Side-chain changes in a nanobody against a DUF4286 domain-containing protein

Target, a DUF4286 domain-containing protein from Sphingobacteriaceae: MLLFNVTVIVEEASAADWLSWMKEVHIPQLMETESFVSHRLLKIVDSPNEGVSYCVQFIAESEEKHQSFLALHEKQFIADIYAKYPNKLVVFSTLMEFVA

Starting nanobody: QVQLVETGGGLVQPGGSLRLSCTASGFTFSNAEMRWVRQAPGKGLEWLSGISARYGFTTYADSVKGRFTISRDNAKNTLYLQMNSLQPDDTAVYFCAAYVLYVDSSSGEITIYAYWGQGTQVTVSS

Here is the predicted structure of the unmutated complex.
């Protein structure tokens, strides 16, 4: 099992709109690719950065599923976030593996 | 130990061009989200442009779109800003900023730090 973590810092004024769009549109579209079996959306409390920090975490069954996601979908998924919110956020991605 | 050093500022006539550089050390440059920000005299900070670590997506403020071009050279740990068609209201101190994500391998905690350079002065005047 792999965890694909997307961390976003979004400016305060755009945070509510970004969150609604992610929940209602962008995350559902990504889940329809069948790259991941589940997801969760988290707010990072006590972040040292200005703006609002969130994590969207996607669970992939295998490295093969994740590699297919990278090849087919990841670039566009990230590109659409920047296109919709230009200069209003930064996006990071991190791949993690469960150890327990 | 993190260091961002901006260079390339100076005095230029209206309509002129400058290329700013920001040389980075103390973190993995290729993993950083990089930005240019400016502060005109007596004014707040203005975000100008950003370039992502992943795929190199670029963004621009409307005030500089079409005139400024952000780029990066990961082999040289250097961020660039090509500034064309400069006007007097582009006069400011220009800062480089880096957003770096750290993951604590033992706890899985995610922390994002923003690092700033000291800035380089750009003056556009006849």
């Amino acid at each position: 099992m792999l965890l694909f973590n997307v961390t976003v810092i979004v400016e305060e004024a755009s945070a509510a709109d970004w969150l609604s769009w992610m929940k209602e549109v962008h995350i559902p579209q990504l889940m329809e690719t069948e790259s991941f079996v589940s997801h969760r959306l988290l707010k990072i409390v006590d972040s040292p950065n200005e703006g609002v920090s969130y994590c969207v975490q996607f669970i992939a069954e295998s490295e093969e599923k994740h590699q297919s996601f990278l090849a087919l979908h990841e670039k566009q998924f990230i590109a659409d976030i920047y296109a919709k919110y230009p200069n209003k956020l930064v996006v990071f991605s991190t791949l993690m593996e469960f150890v327990a | 130990q993190v260091q961002l050093v901006e260079t390339g500022g100076g005095l230029v006539q209206p309509g002129g061009s400058l290329r700013l550089s920001c040389t980075a050390s103390g973190f993995t440059f290729s993993n950083a989200e990089m930005r240019w920000v400016r502060q005109a005299p007596g004014k707040g900070l203005e975000w100008l442009s950003g370039i992502s670590a992943r795929y190199g997506f670029t963004t621009y403020a409307d005030s500089v779109k079409g005139r400024f071009t952000i780029s990066r050279d990961n082999a040289k740990n250097t961020l660039y800003l090509q500034m064309n068609s400069l006007q007097p209201d582009d006069t400011a101190v220009y800062f480089c900023a880096a957003y770096v994500l750290y993951v604590d391998s033992s706890s899985g905690e995610i922390t994002i730090y923003a690092y700033w350079g000291q800035g380089t002065q750009v003056t556009v005047s006849s």

The site spanned a hydrophobic strand surface (target Ile9, Val90 and Phe92), a helical stretch (target Glu74 to Tyr82) and loops around target Asn49 and Asn87. The nanobody's CDR2 lay against the helix, its CDR3 covered the strands, and its CDR1 reached both.

All structures and effects described here were computed, and none came from a binding experiment. Numbering is sequential along each chain, and residues belong to the nanobody unless marked as the target's. Each candidate was made from, and compared with, the best design so far, called the reference.

Glu33→Tyr + Ile112→Val + Ala114→Ser was predicted to be very helpful and became the reference. In CDR1, Glu33 had hydrogen-bonded to target Tyr82 while lying against target Val90 and Phe92. Tyr33 instead rested against target Tyr82 and Val90, plausibly suiting this hydrophobic patch better than a charge. In CDR3, Val112 lost contact with target Thr7, and position 114 stayed peripheral. No single change could be given the credit.

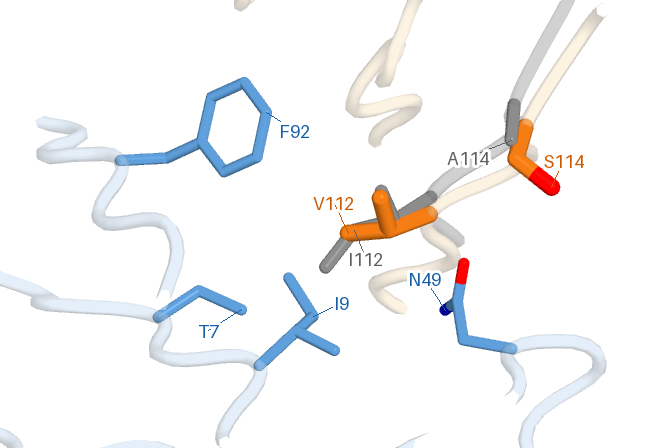
Ile112→Val and Ala114→Ser near target Thr7, Ile9, Asn49 and Phe92, with old side chains gray, new ones orange and target residues blue. Dashes in these pictures mark polar contacts in a single prediction; the discussion ignores those that don't recur across predictions.

Tyr113→Met was predicted to be harmless but no improvement, and was not kept. The CDR3 tyrosine lay against target Pro48, which methionine only grazed, suggesting that this contact contributed little.

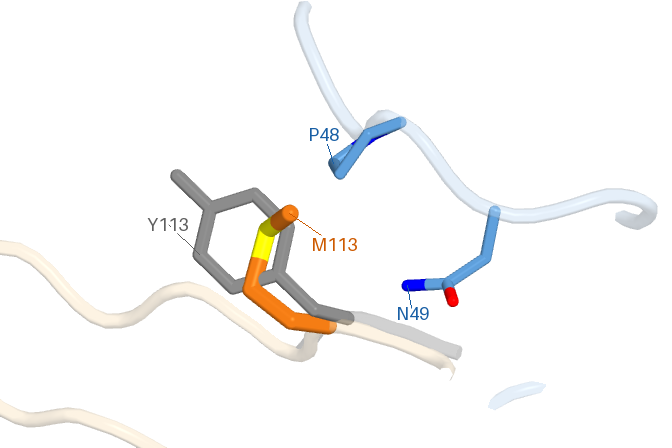
Tyr113→Met beside target Pro48 and Asn49.

Tyr99→Phe was computed to be favorable and was carried into the reference. Without its hydroxyl, this CDR3 ring kept target Val90 and Phe92 and also reached target Ile9 and Glu50. Arg35 gained a salt bridge to target Glu50 and framework Trp47 gained hydrogen bonds to target Asn87, although backbone hydrogen bonds from Tyr60 and Val112 were lost. The less polar ring may have settled better on the strands.

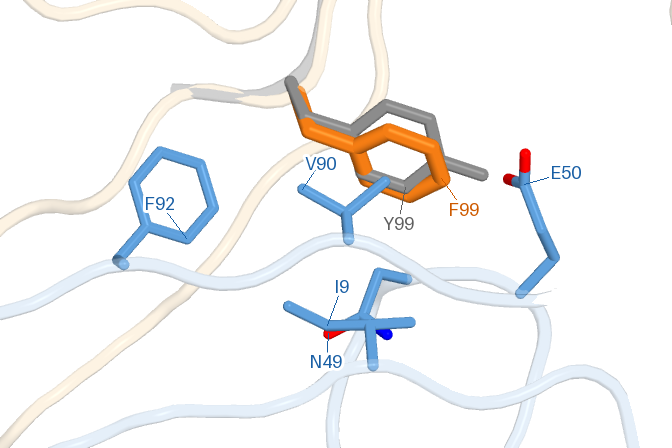
Tyr99→Phe among target Ile9, Glu50, Val90 and Phe92.

For Phe57→Glu + Thr111→Phe + Val112→Arg, the predicted effect was very harmful. The nanobody could not be placed reliably, so its new contacts were unknown. Charges had replaced hydrophobic groups facing the target helix (Phe57) and target Ile9 (Val112), a likely cost, while a bulky ring had replaced the threonine beside target Pro48.

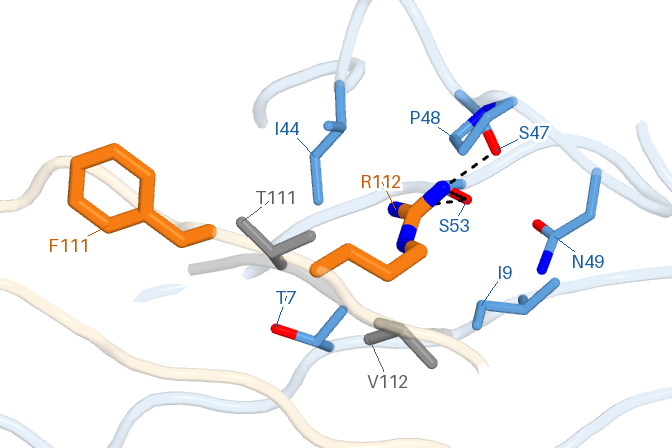
Val112→Arg and Thr111→Phe near target Thr7, Ile9, Pro48 and Asn49.

Leu101→Phe was computed to be strongly unfavorable. The CDR3 ring retained leucine's contacts with target Thr7 and Phe92 and added target Thr94, but the Arg35 salt bridge and Trp47 hydrogen bonds disappeared. The extra bulk may have shifted the nanobody enough to break them.

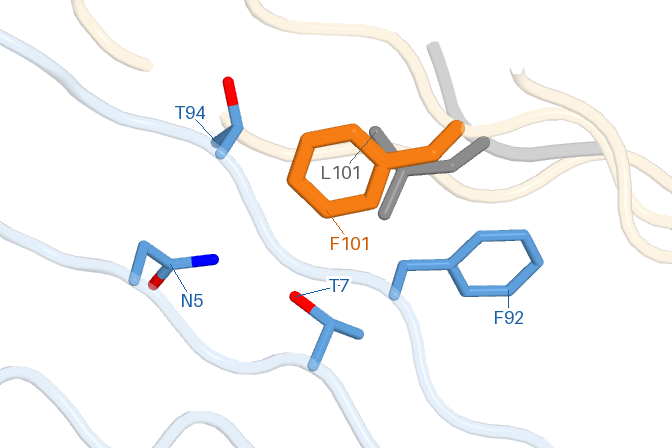
Leu101→Phe beside target Asn5, Thr7, Phe92 and Thr94.

On its own, Phe57→Arg was predicted to be very harmful. The CDR2 phenylalanine had covered target Lys75, Ile78, Ala79 and Tyr82, and arginine gave no trustworthy model of the complex. A flexible cation was probably a poor match for a largely nonpolar helix face bordered by lysine.

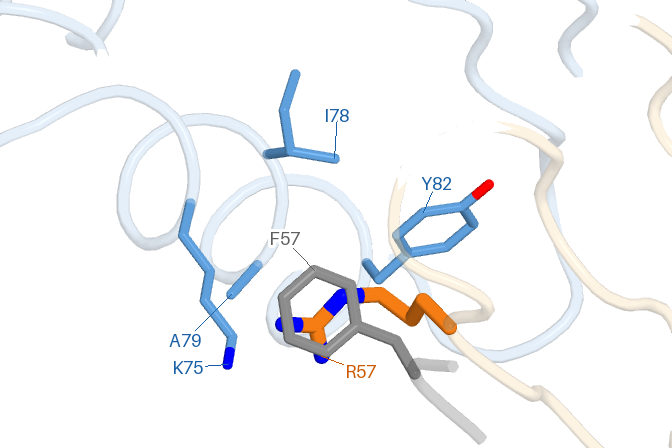
Phe57→Arg with target Lys75, Ile78, Ala79 and Tyr82.

The candidate Tyr33→Phe + Phe57→Val + Val103→Tyr was computed to be highly unfavorable, and its position on the target was uncertain. It removed a hydroxyl near target Tyr82, shrank the side chain on the helix, and enlarged one that had only skimmed target Thr94 and Met96. Valine may have been too small at 57, though that change was not isolated.

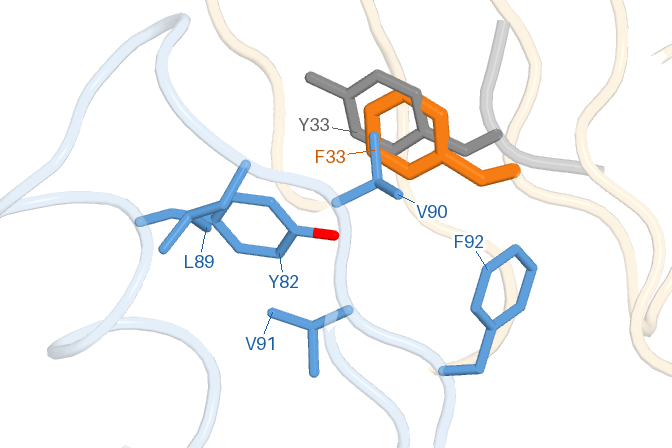
Tyr33→Phe near target Tyr82, Val90 and Phe92.

Val112→Leu was predicted to be very harmful. Valine had touched target Ile9 and Asn49, whereas leucine touched target Thr7, Ile9 and Phe92 and made a backbone hydrogen bond to target Asn49. Meanwhile Trp47 lost target Lys88 and Leu89, and Thr111 lost target Pro48. The longer side chain seemed to gain local contact at the expense of fit elsewhere.

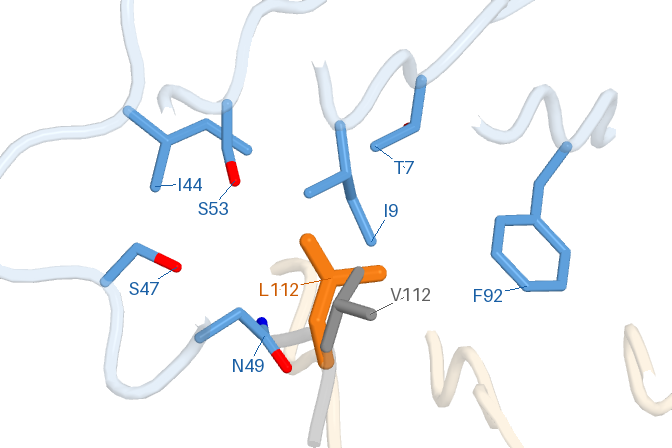
Val112→Leu among target Thr7, Ile9, Asn49 and Phe92.

Together, Phe57→Arg + Phe99→Glu + Val112→Leu were computed to be strongly unfavorable, and no dependable complex emerged. The changes at 57 and 112 had each been harmful alone, so the cost of an acid facing target Val90 and Phe92 could not be separated out.

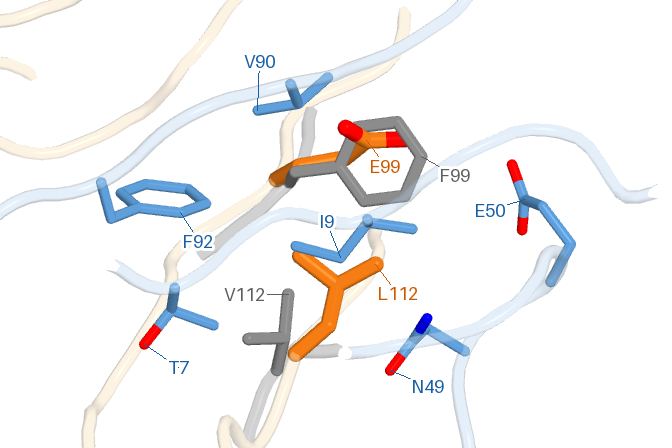
Phe99→Glu and Val112→Leu, laid onto the earlier design's pose, near target Ile9, Glu50, Val90 and Phe92.

Asn31→Glu + Phe57→Glu + Phe99→Ile was predicted to be very harmful and left the binding geometry unresolved. Asn31 in CDR1 had scarcely reached target Phe92, so losing the rings on the helix and strands was the likelier cause.

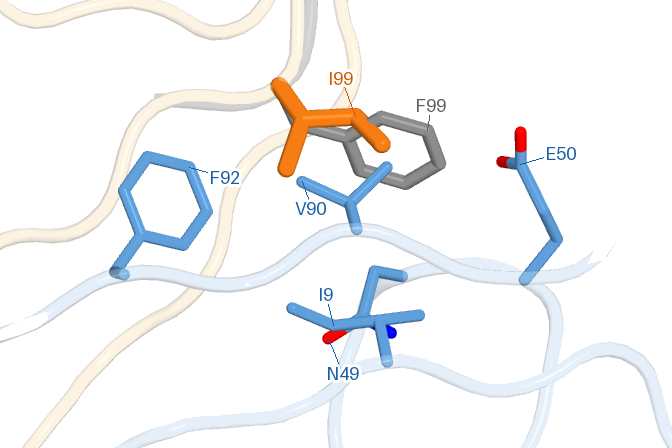
Phe99→Ile, laid onto the earlier design's pose, near target Ile9, Glu50, Val90 and Phe92.

With Gly50→Asn + Thr59→Phe + Thr111→Ile, the computed result was highly unfavorable. In CDR2, Asn50 gained a hydrogen bond to target Asn87, but Phe59 traded threonine's hydrogen bond to that residue, and its contact with target Pro86, for target Tyr82. Ile111 only brushed target Pro48. The Arg35 salt bridge and Trp47 hydrogen bonds also went, and the losses apparently outweighed the gains.

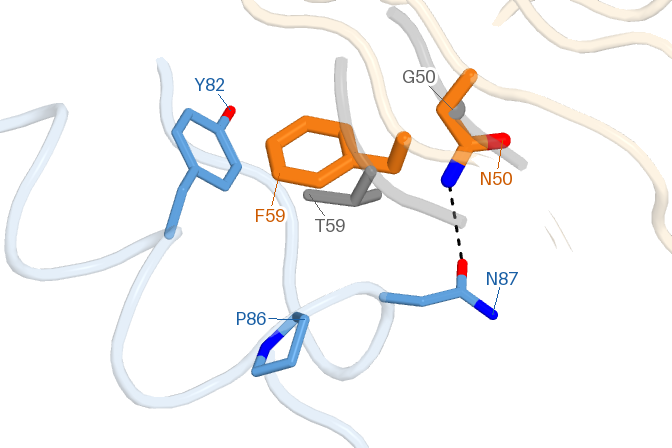
Thr59→Phe and Gly50→Asn beside target Tyr82, Pro86 and Asn87.

Arg35→Tyr + Phe99→Arg + Val112→Ala was predicted to be severely harmful, with no reliable placement of the nanobody. The changes removed the charged partner of target Glu50, put a charge where a ring had met the strands, and shortened the side chain on target Ile9. Any of these could have contributed.

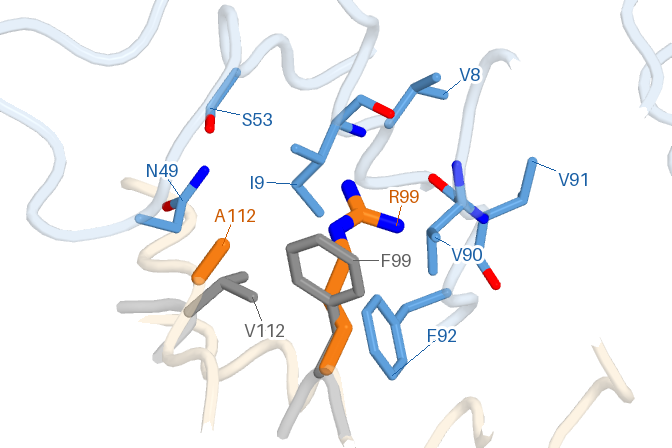
Phe99→Arg and Val112→Ala, laid onto the earlier design's pose, near target Ile9, Asn49, Val90 and Phe92.

Tyr33→Ile was computed to be strongly unfavorable. Isoleucine lay against target Val90, Val91 and Phe92 but no longer reached target Tyr82, and the Arg35 salt bridge was lost. This suggested that position 33 needed to span strand and helix, and that being hydrophobic was not enough.

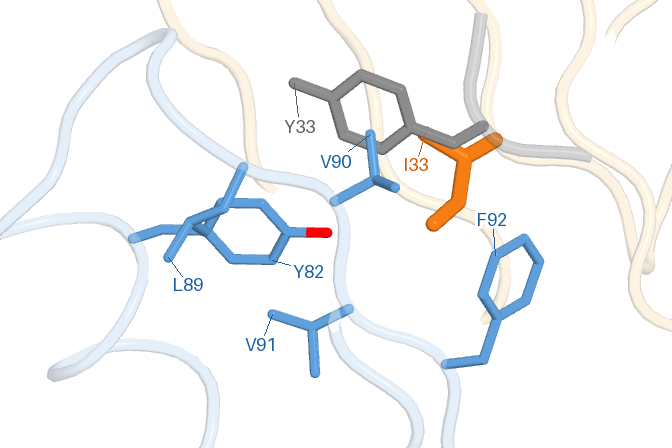
Tyr33→Ile among target Tyr82, Val90, Val91 and Phe92.

The change Thr59→Ser was predicted to be very harmful. Serine kept the hydrogen bond to target Asn87 but lost contact with target Pro86, and Trp47 lost its own hydrogen bonds to that loop. Threonine's methyl group may have helped seat the nanobody there.

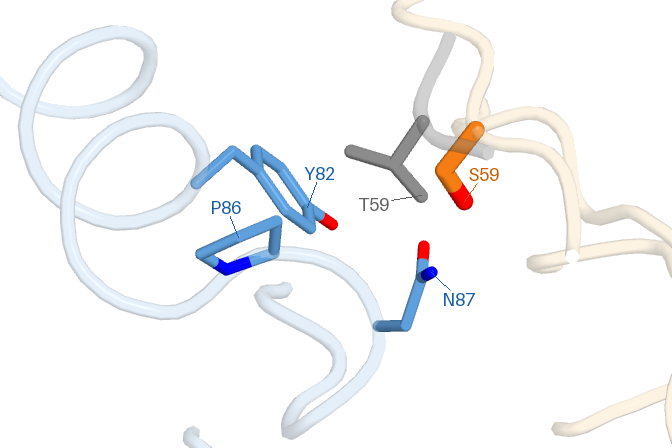
Thr59→Ser beside target Tyr82, Pro86 and Asn87.

Ser114→Ile was computed to be highly unfavorable. Serine had sat just at the edge of target Asn49 and Glu50, while isoleucine pressed against target Asn49. The Arg35 salt bridge and Trp47 hydrogen bonds were lost, perhaps because a branched nonpolar group crowded this polar loop and displaced the nanobody.

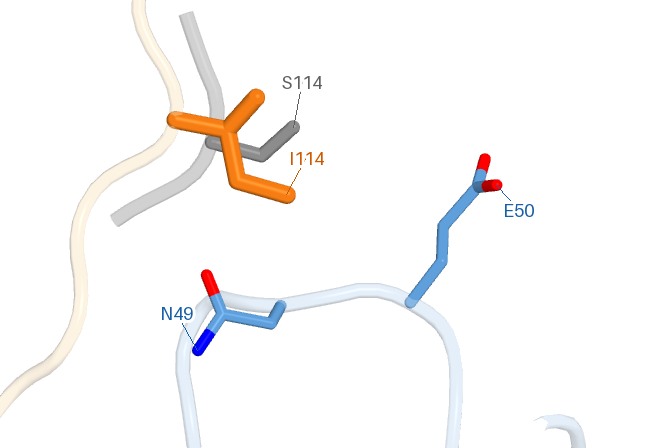
Ser114→Ile next to target Asn49 and Glu50.

The combination Tyr33→Phe + Thr59→Gln + Phe99→Glu was predicted to be very harmful. Phe33 still reached target Tyr82 and Val90, but Gln59 touched target Asn87 without a hydrogen bond, and Glu99 kept only a glancing contact with target Phe92. Losing the ring at 99 and placing an acid near target Glu50 was a plausible cause, though not an isolated one.

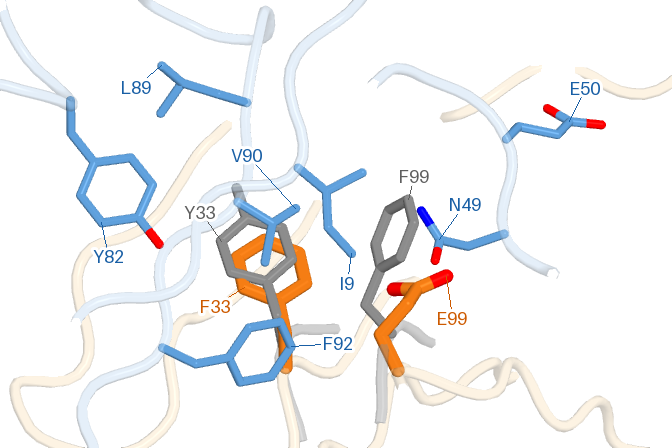
Tyr33→Phe and Phe99→Glu among target Ile9, Glu50, Tyr82, Val90 and Phe92.

Val112→Arg alone was computed to be strongly unfavorable and gave no credible arrangement of the two proteins. As with leucine, the space beside target Ile9 seemed to suit a longer side chain poorly, and the charge may have added to the cost.

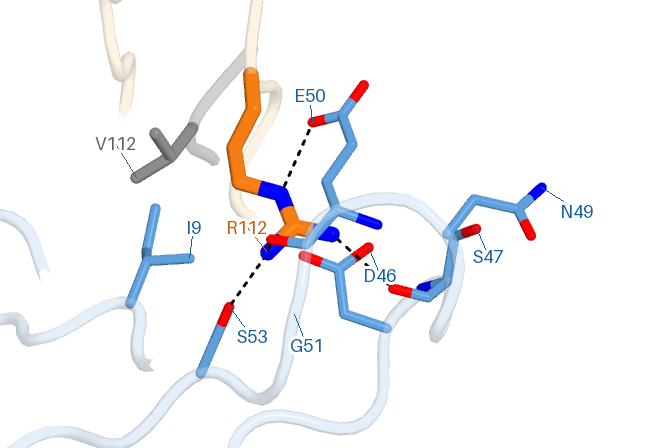
Val112→Arg near target Ile9, Asp46, Asn49 and Glu50.

Asn31→Gln + Thr59→Ala + Tyr113→Met was predicted to be severely harmful. Position 31 stayed marginal and Met113 hardly met target Pro48, while Ala59 lost both the contact with target Pro86 and the hydrogen bond to target Asn87. Since Met113 had been harmless alone, Ala59 was the likeliest cause, consistent with the serine result.

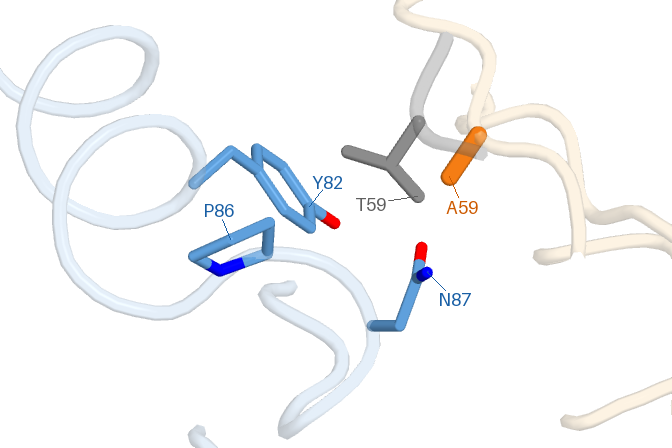
Thr59→Ala beside target Tyr82, Pro86 and Asn87.

For Tyr33→Met, the computed effect was strongly unfavorable. Methionine touched target Val90 and Phe92 but, like isoleucine, gave up target Tyr82. Arg35 exchanged its salt bridge for a hydrogen bond to the backbone of target Leu89. Again, a ring reaching the helix appeared to matter.

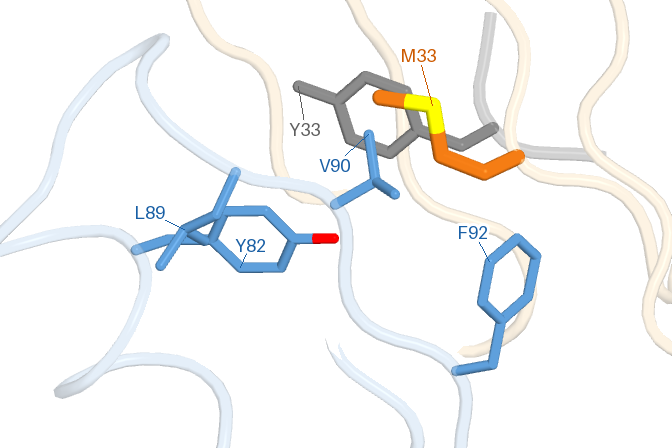
Tyr33→Met among target Tyr82, Leu89, Val90 and Phe92.

The best design overall was the third candidate, which carried Glu33→Tyr + Tyr99→Phe + Ile112→Val + Ala114→Ser. It was computed to be far more favorable than the start, and its interface was predicted with confidence.

Final nanobody: QVQLVETGGGLVQPGGSLRLSCTASGFTFSNAYMRWVRQAPGKGLEWLSGISARYGFTTYADSVKGRFTISRDNAKNTLYLQMNSLQPDDTAVYFCAAFVLYVDSSSGEITVYSYWGQGTQVTVSS

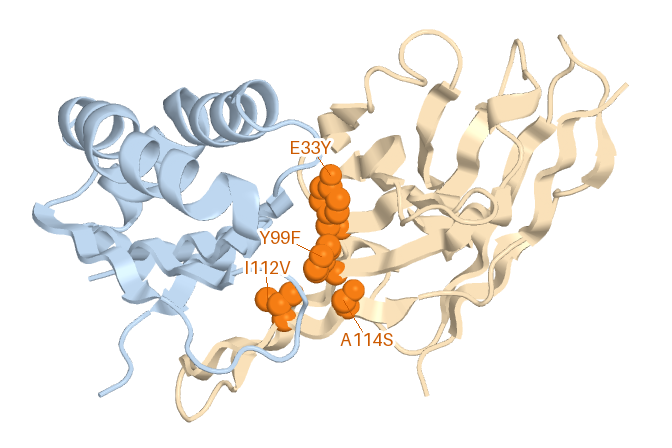
The whole final complex, with the target pale blue, the nanobody pale orange and the side chains that differ from the start as orange spheres.

Against this target, the predictions favored an aromatic core: Phe57 on the helix, Tyr33 bridging target Tyr82 and Val90, and Phe99, in preference to tyrosine, over target Ile9, Val90 and Phe92. Around it they favored modest sizes, with aliphatic Leu101 and Val112 on the strands, small Ser114 near target Asn49, and Thr59 offering both a methyl and a hydroxyl to the loop at target Pro86 and Asn87. Position 113 tolerated methionine. Arg54 and Tyr55 made polar contacts with target Glu74 but were never varied.

The predictions disfavored arginine at 57 or 112, isoleucine or methionine at 33, a smaller residue at 59, and added bulk at 101, 112 or 114. Charges at 99 also fared badly, though only tried in combination. Many poorer candidates gained local contacts while losing the salt bridge from Arg35 to target Glu50 or the hydrogen bonds from Trp47 to target Asn87, so the predictions appeared to favor side chains that filled their own sites and left those polar links intact.